# Editing a minibinder against a pyridoxamine 5'-phosphate oxidase domain protein

Target, a pyridoxamine 5'-phosphate oxidase N-terminal domain-containing protein from Micrococcales: MTAYEDASPASDADWTRLGAESFVSLGTFRKNGEVVSTPVWIAPDGAALVVTTERSTGKVKRLRRNARVVLQPCSRMGKVEPGAPLVKAVAVVTDTAAAERSATDALGKKYGFQFRAFLTVERFVRRLQRRPGERVILRITRRGAGDDGAD

Starting minibinder, 69 residues: QNKEELVDAVLFQLQQQFYENGGSSSDESRQQFFEKLDKELYKNAKNGDPPKFFDKIERVIKAFLSLFQ

Backbone model:
Amino acid sequence: MTAYEDASPASDADWTRLGAESFVSLGTFRKNGEVVSTPVWIAPDGAALVVTTERSTGKVKRLRRNARVVLQPCSRMGKVEPGAPLVKAVAVVTDTAAAERSATDALGKKYGFQFRAFLTVERFVRRLQRRPGERVILRITRRGAGDDGAD
Amino acid sequence: QNKEELVDAVLFQLQQQFYENGGSSSDESRQQFFEKLDKELYKNAKNGDPPKFFDKIERVIKAFLSLFQ
């Protein structure tokens, strides 16, 4: 039994709330079904939610194997309040210029200067670590109750 | 205001680095470290001159990365 099986299909209210939260816990799954959760910035982009992350992260590797995710409101430190909804969804990794522009606009609109500063700090960190980096977009769509029957 | 927003961005970036290197939110010693860093950086944002503030930010980033690299 995985956390995905314990999570609920998103209601309209839960989906709207997730897009409005400052931080959301994004759970991705190891091959053995164990969830790995990290807090992320998230923004609505049409009917989807978008997250940006570095291409080489563990979450991207896990998503290429298993696109199922769980989402839950959280604090910056990843703390989840009692009663917070745990919502199932699917995340597709994309790196097209159009998807990057759309997601960057959505995240920039929501987070403003903080988002730009975050990216600048990342560039500084990469320089100190002497490693190249590339960001990719996670485009997250909600799952209805019937959608999970096929998998 | 911009200083506080920068502190938020720095803290969140360092937390992402921690999580991506195998850390978790249940690692209480690391969470206590971030809570202390949070307080220190916000205090510096309120009280520091601009050159001292940016110097502190740079030093914190370098020190943090040396612990995790």

The site combined a helical stretch of the target (Phe113 to Gln129), a strand around Pro39, and nearby patches at Thr57 to Lys59 and Arg76 to Met77. The binder's helix 1 made most of the starting contacts. Helix 2 met target Arg76 and Met77, while helix 3 lay against target Phe124, Val125 and Leu128.

Every structure and binding effect here was computed, and none was measured. Each mutant was built from the best design so far and compared with it.

## L6Q

When introduced into this binder, L6Q was predicted to impair binding severely. Leu6, in helix 1, had only grazed target Phe113, Ala117 and Val121, yet the mutant could not be docked with confidence. Polar glutamine may have suited these greasy neighbours poorly or disturbed the binder's own packing. The edit was dropped.

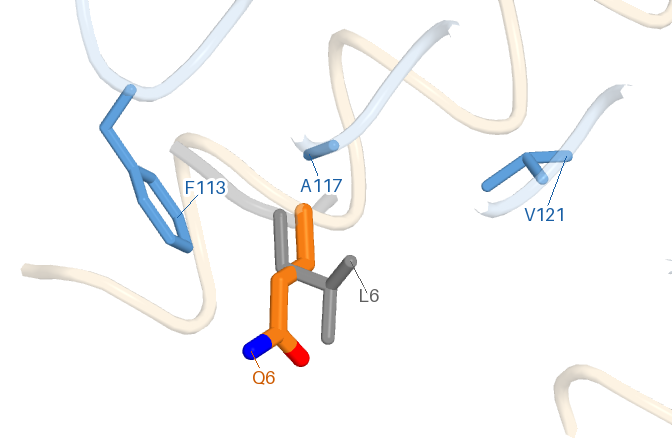
L6Q, with the old side chain in gray, the new one in orange, and target Phe113, Ala117 and Val121 in blue. The close-ups each come from a single predicted structure, whose polar contacts are dashed; the description keeps to bonds found in a majority of the models.

## E5I + Q16N

The predicted effect of E5I + Q16N on binding was negative. In helix 1, Ile5 rested against target Phe113 and Gln114, as Glu5 had. Gln16 had hydrogen-bonded to the target's Pro39 backbone and packed against Phe118, but the shorter Asn16 only brushed them. Reduced reach was a plausible cause, though the edits were not separated and other contacts also shifted. Neither was kept.

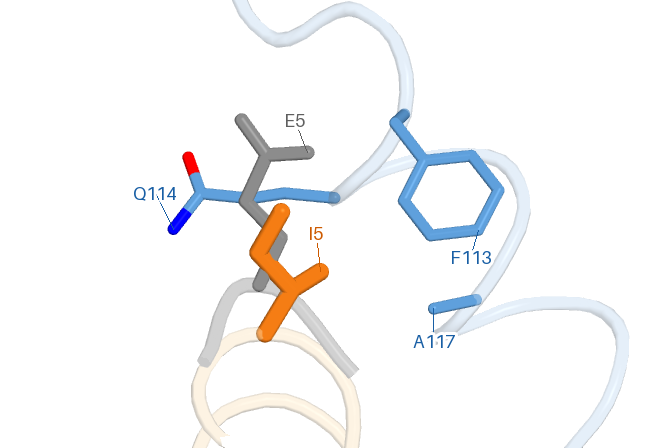
E5I beside target Phe113, Gln114 and Ala117.

## A9K

Incorporating A9K was predicted to reduce affinity sharply. Ala9 had set its methyl group from helix 1 against target Ala117 and Phe118, and no reliable complex emerged with lysine. A long, charged side chain probably could not fit this close, nonpolar contact. Ala9 stayed.

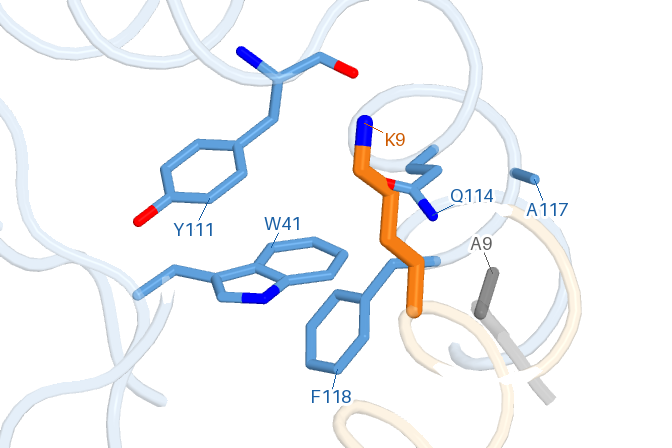
A9K laid onto the earlier design's pose, near target Trp41, Gln114, Ala117 and Phe118.

## L11I

Once introduced, L11I was predicted to improve binding. Leu11 in helix 1 had leaned on target Arg76, whereas Ile11 only skimmed Met77. Target Arg76 lost its hydrogen bond to binder Gln15 but gained a salt bridge to Asp8. Binder Ser25 also bonded to the target's Ser37 backbone, and Glu35 met target Met77.

The benefit may have been indirect, although the Asp8 and Ser25 contacts had also appeared with E5I + Q16N and so could not fully explain it. This mutant became the best design so far.

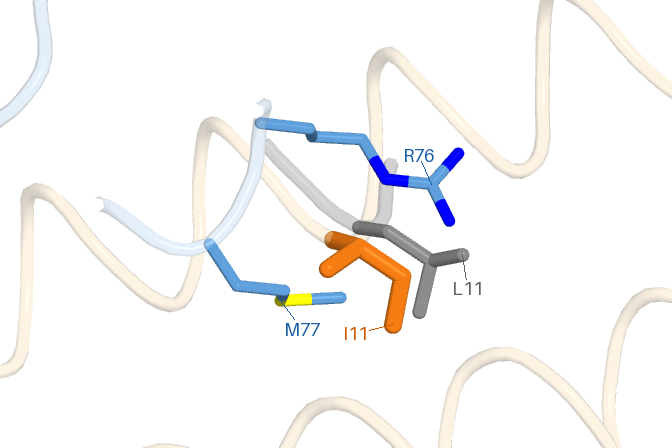
L11I beside target Arg76 and Met77.

## F34M + Q69H

The computed effect of F34M + Q69H on binding was unfavourable. Phe34 in helix 2 had packed against target Met77. Met34 hardly reached it, and binder Glu35 lost contact with it too. At the binder's tail, His69 brushed target Gln129 as Gln69 had. Losing the broad aromatic face seemed the likelier cause, but was not tested alone. Both edits were discarded.

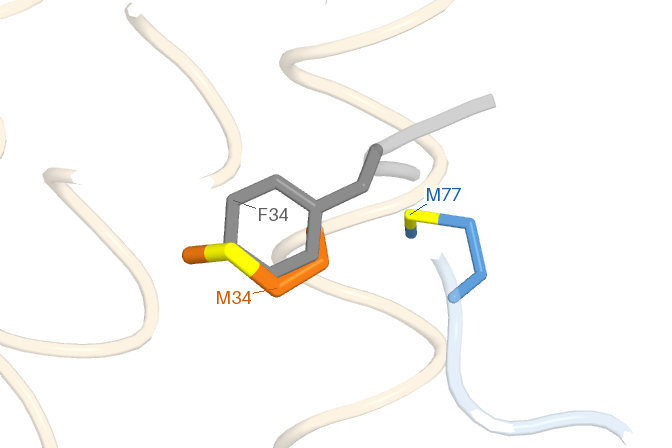
F34M beside target Met77.

## Q16R

Incorporating Q16R was expected to lower affinity. Arg16 kept the contact with target Phe118 and formed a salt bridge to Glu122, but gave up glutamine's hydrogen bond to the Pro39 backbone. Binder Gln13 also lost its bond to the target's Phe118 backbone. The new charge pair apparently did not repay these losses, and Gln16 remained.

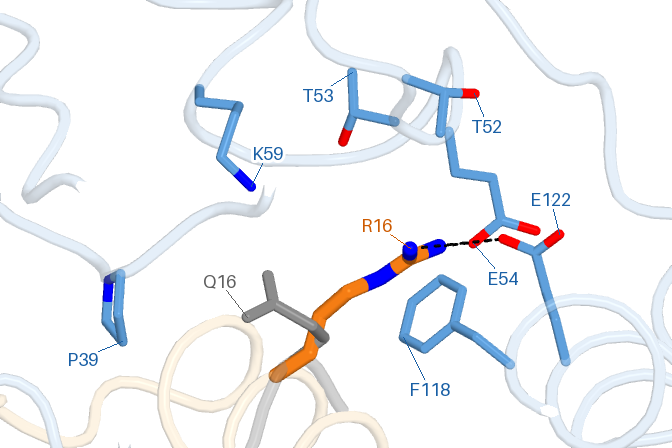
Q16R among target residues including Pro39, Lys59, Phe118 and Glu122.

## F12A + Q16E

When introduced together, F12A + Q16E were predicted to impair binding heavily, leaving no dependable pose. Phe12, midway along helix 1, had nestled among target Phe23, Pro39, Val40, Trp41 and Phe118. Alanine would leave that hydrophobic pocket largely empty, while glutamate lacks the amide that let Gln16 donate a hydrogen bond. Either could have been responsible, and neither was retained.

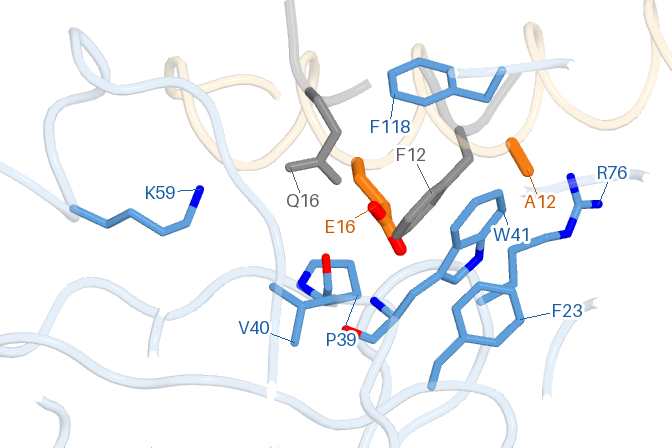
F12A + Q16E with target Phe23, Pro39, Val40, Trp41, Lys59 and Phe118.

## L6G + F12M + E20M

The modelled effect of L6G + F12M + E20M on binding was strongly negative, and the binder's placement became uncertain. Glycine tends to destabilize helices, and Met12 offered the pocket no ring. At the far end of helix 1, Glu20 had touched target Thr57 and paired with Lys59, a salt bridge that methionine cannot make. The blame could not be divided, and the mutant was set aside.

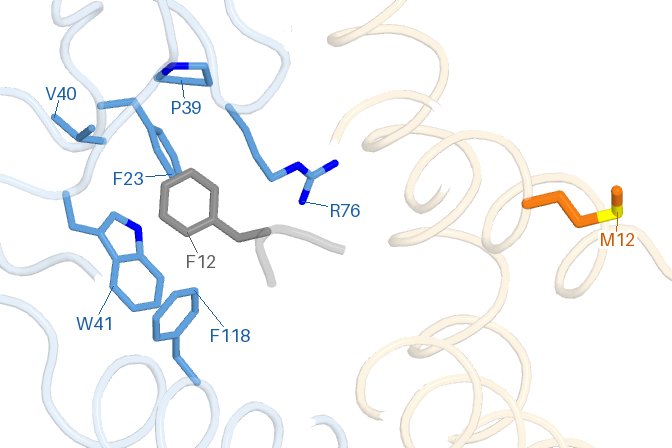
F12M laid onto the earlier design's pose, among target Phe23, Pro39, Val40, Trp41 and Phe118.

## F12I + L65Y

Incorporating F12I + L65Y was predicted to cut affinity steeply. No trustworthy complex was obtained. Branched isoleucine may have matched the aromatic pocket poorly despite being hydrophobic. In helix 3, tyrosine may have crowded target Val125, Leu128 and Gln129, where Leu65 had rested. Both edits were abandoned.

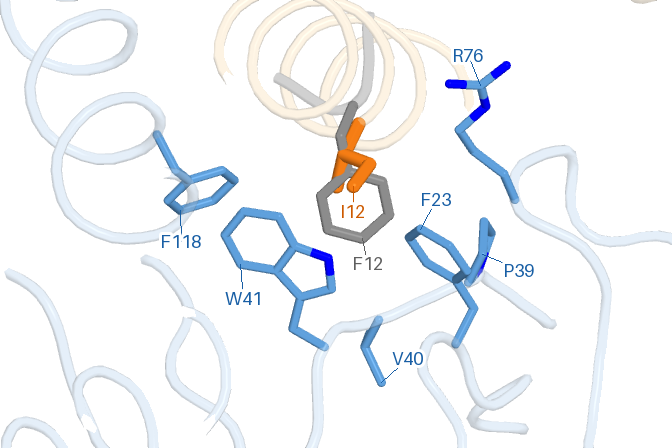
F12I among target Phe23, Pro39, Val40, Trp41 and Phe118.

## E5K + F12R + Y19K

In this binder, E5K + F12R + Y19K were predicted to impair binding greatly, with no credible docking. The edits put positive charges along helix 1: beside target Phe113 and Gln114, in the hydrophobic pocket, and where Tyr19 had covered target Thr38 and Pro39. Burying charge at these largely nonpolar contacts would probably be costly, though no edit was isolated. None was carried forward.

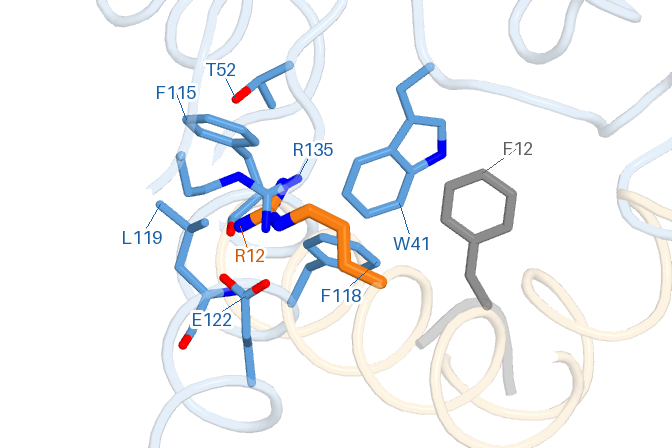
F12R laid onto the earlier design's pose, near target Trp41, Phe115, Phe118 and Glu122.

## F12Y + E20D + S24N

The predicted effect of F12Y + E20D + S24N on binding was positive. Tyr12 kept a ring against target Phe23, Val40, Trp41 and Phe118, no longer packed against Pro39, and added a hydrogen bond to the Trp41 backbone. Asp20 preserved the contact with target Thr57 and the salt bridge to Lys59. In the loop after helix 1, Ser24 had made no lasting contact, but Asn24 bonded to the target backbone at Val35 and Ser37 and lay against Val36.

Satisfying these backbone groups plausibly helped, although no single edit could be credited. All three entered the best design so far.

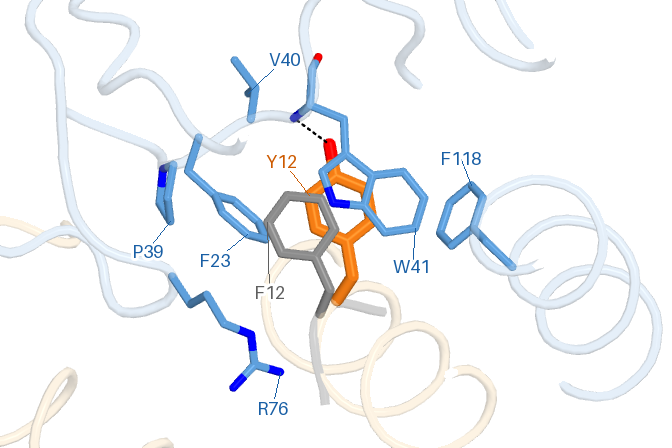
F12Y among target Phe23, Pro39, Val40, Trp41 and Phe118.

## N2L

Incorporating N2L was predicted to weaken affinity considerably. In the binder's opening loop, Leu2 touched target Phe113 just as Asn2 had. However, binder Asp8 lost hold of target Gln114, and Gln13 left target Val125. Asparagine often caps the start of a helix, so replacing it may have shifted helix 1, but the local contact did not explain the size of the drop. Asn2 was retained.

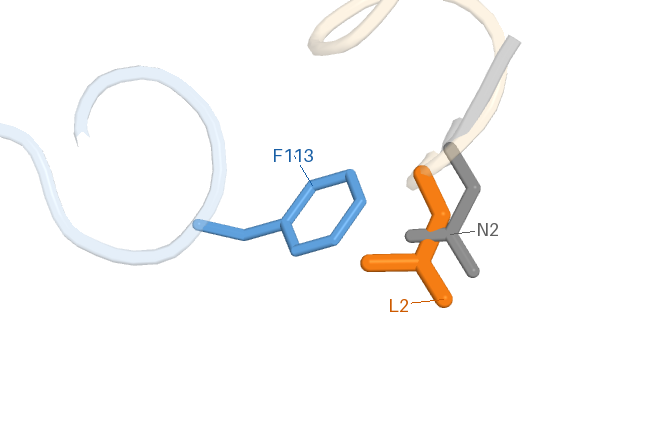
N2L beside target Phe113.

## D20H + N24Y

When introduced, D20H + N24Y were predicted to impair binding badly, and the mutant had no convincing pose. Histidine removed the negative charge facing target Lys59. Tyrosine put a bulky ring where Asn24's small amide had bonded to the target's Val35 and Ser37 backbone. Either change could have unseated this end of the binder, and both were dropped.

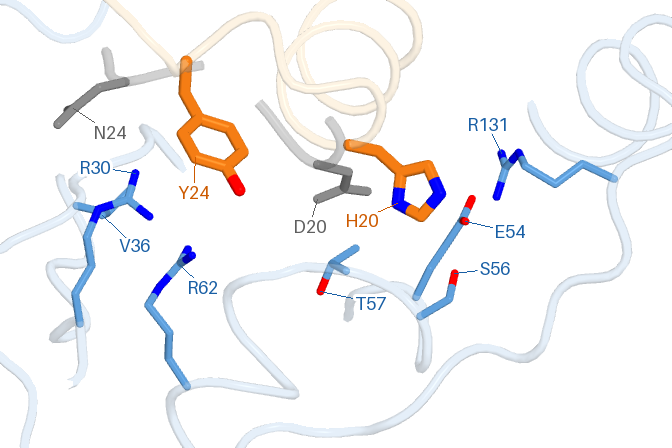
D20H + N24Y with target residues including Val36, Glu54, Thr57 and Arg62.

## E5I + Q17N

The computed effect of E5I + Q17N on binding was markedly negative. Ile5 again kept the contacts with target Phe113 and Gln114. Gln17, in helix 1, had only skirted target Glu54, Val125, Gln129 and Arg131, and Asn17 held no steady contact. Such small changes did not account for the result, though both new residues favour helices less than those they replaced. Neither edit was kept.

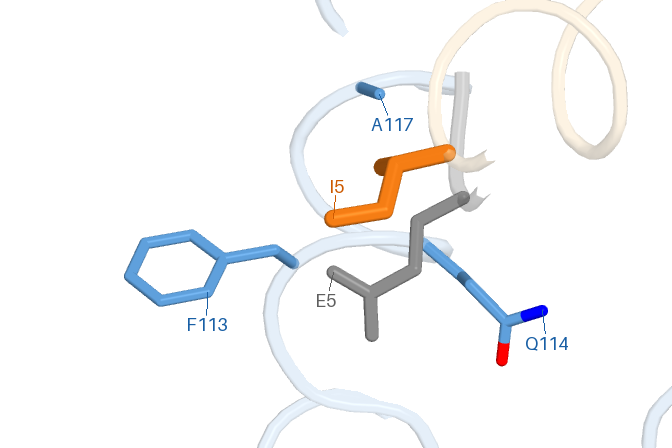
E5I next to target Phe113, Gln114 and Ala117.

## A9V

Incorporating A9V was expected to reduce affinity substantially. Val9 still met target Ala117 and Phe118 and also reached Gln114, but binder Asp8 lost Gln114 and Gln13 lost target Val125. Together with A9K, this suggested a space too tight for even a modestly larger side chain. Alanine stayed.

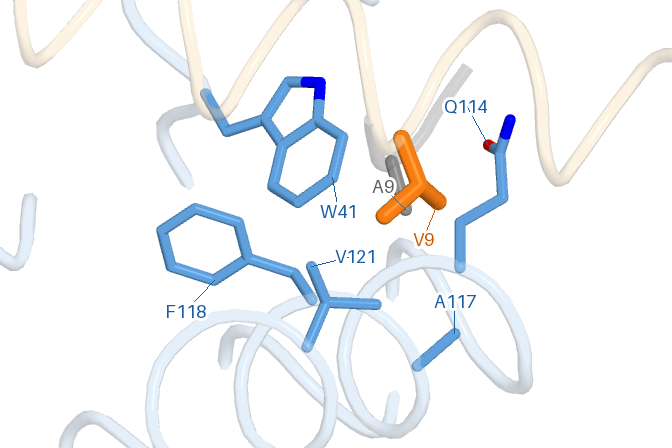
A9V near target Trp41, Gln114, Ala117, Phe118 and Val121.

## Q13F + G22Y

When introduced into this binder, Q13F + G22Y were predicted to improve binding. Phe13 faced target Phe118, Val121, Glu122 and Val125, as Gln13 had, but offered this mostly hydrophobic patch a ring. At the end of helix 1, Gly22 had grazed target Arg30, while Tyr22 made no persistent target contact. Binder Asp20 gained a salt bridge to target Arg62, and Leu65 lost Leu128.

Better packing by Phe13 was plausible, but an indirect effect of Tyr22 could not be excluded. Both edits were kept.

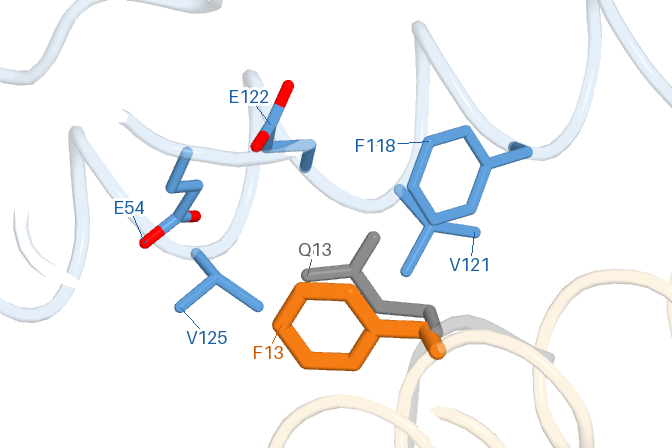
Q13F beside target Glu54, Phe118, Val121, Glu122 and Val125.

## The final design

The best design overall carried L11I + F12Y + Q13F + E20D + G22Y + S24N. Its predicted binding was far better than that of the starting design, and its interface was modelled with confidence.

Final sequence: QNKEELVDAVIYFLQQQFYDNYGNSSDESRQQFFEKLDKELYKNAKNGDPPKFFDKIERVIKAFLSLFQ

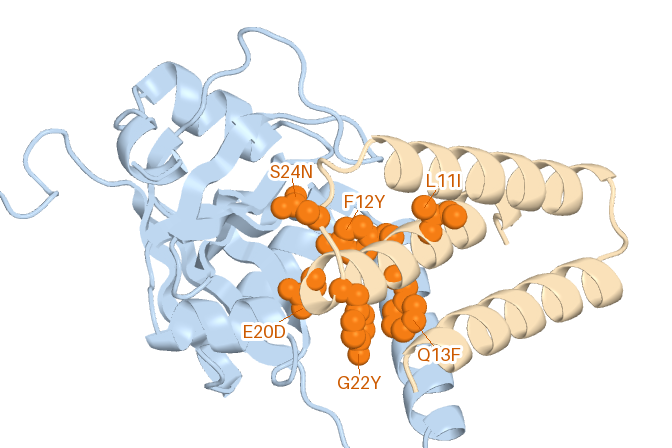
The final complex, with the target in pale blue, the binder in pale orange, and side chains that differ from the start as orange spheres.

## What this target wants

The predictions favoured an interface built on helix 1. Its centre was an aromatic residue at binder position 12, in the pocket lined by target Phe23, Val40, Trp41 and Phe118, with tyrosine also reaching the backbone. The best design flanked it with a small Ala9 against target Ala117 and a hydrophobic Phe13 over Val121 and Val125. Leucine was preferred to glutamine at position 6, and isoleucine to leucine at 11.

Around this core, the models favoured well-placed polar groups: binder Asp8 by target Arg76 and Gln114, Gln16 at the Pro39 backbone, an acid at position 20 facing Lys59 and Arg62, and Asn24 along the Val35 to Ser37 backbone. Binder Tyr19, Phe34 and Leu65 were retained, though they were only ever changed alongside other positions.

The predictions argued against enlarging Ala9, putting arginine at 16 or leucine at 2. They also disfavoured every combination that removed the ring at 12, the acid at 20 or the glutamate at 5.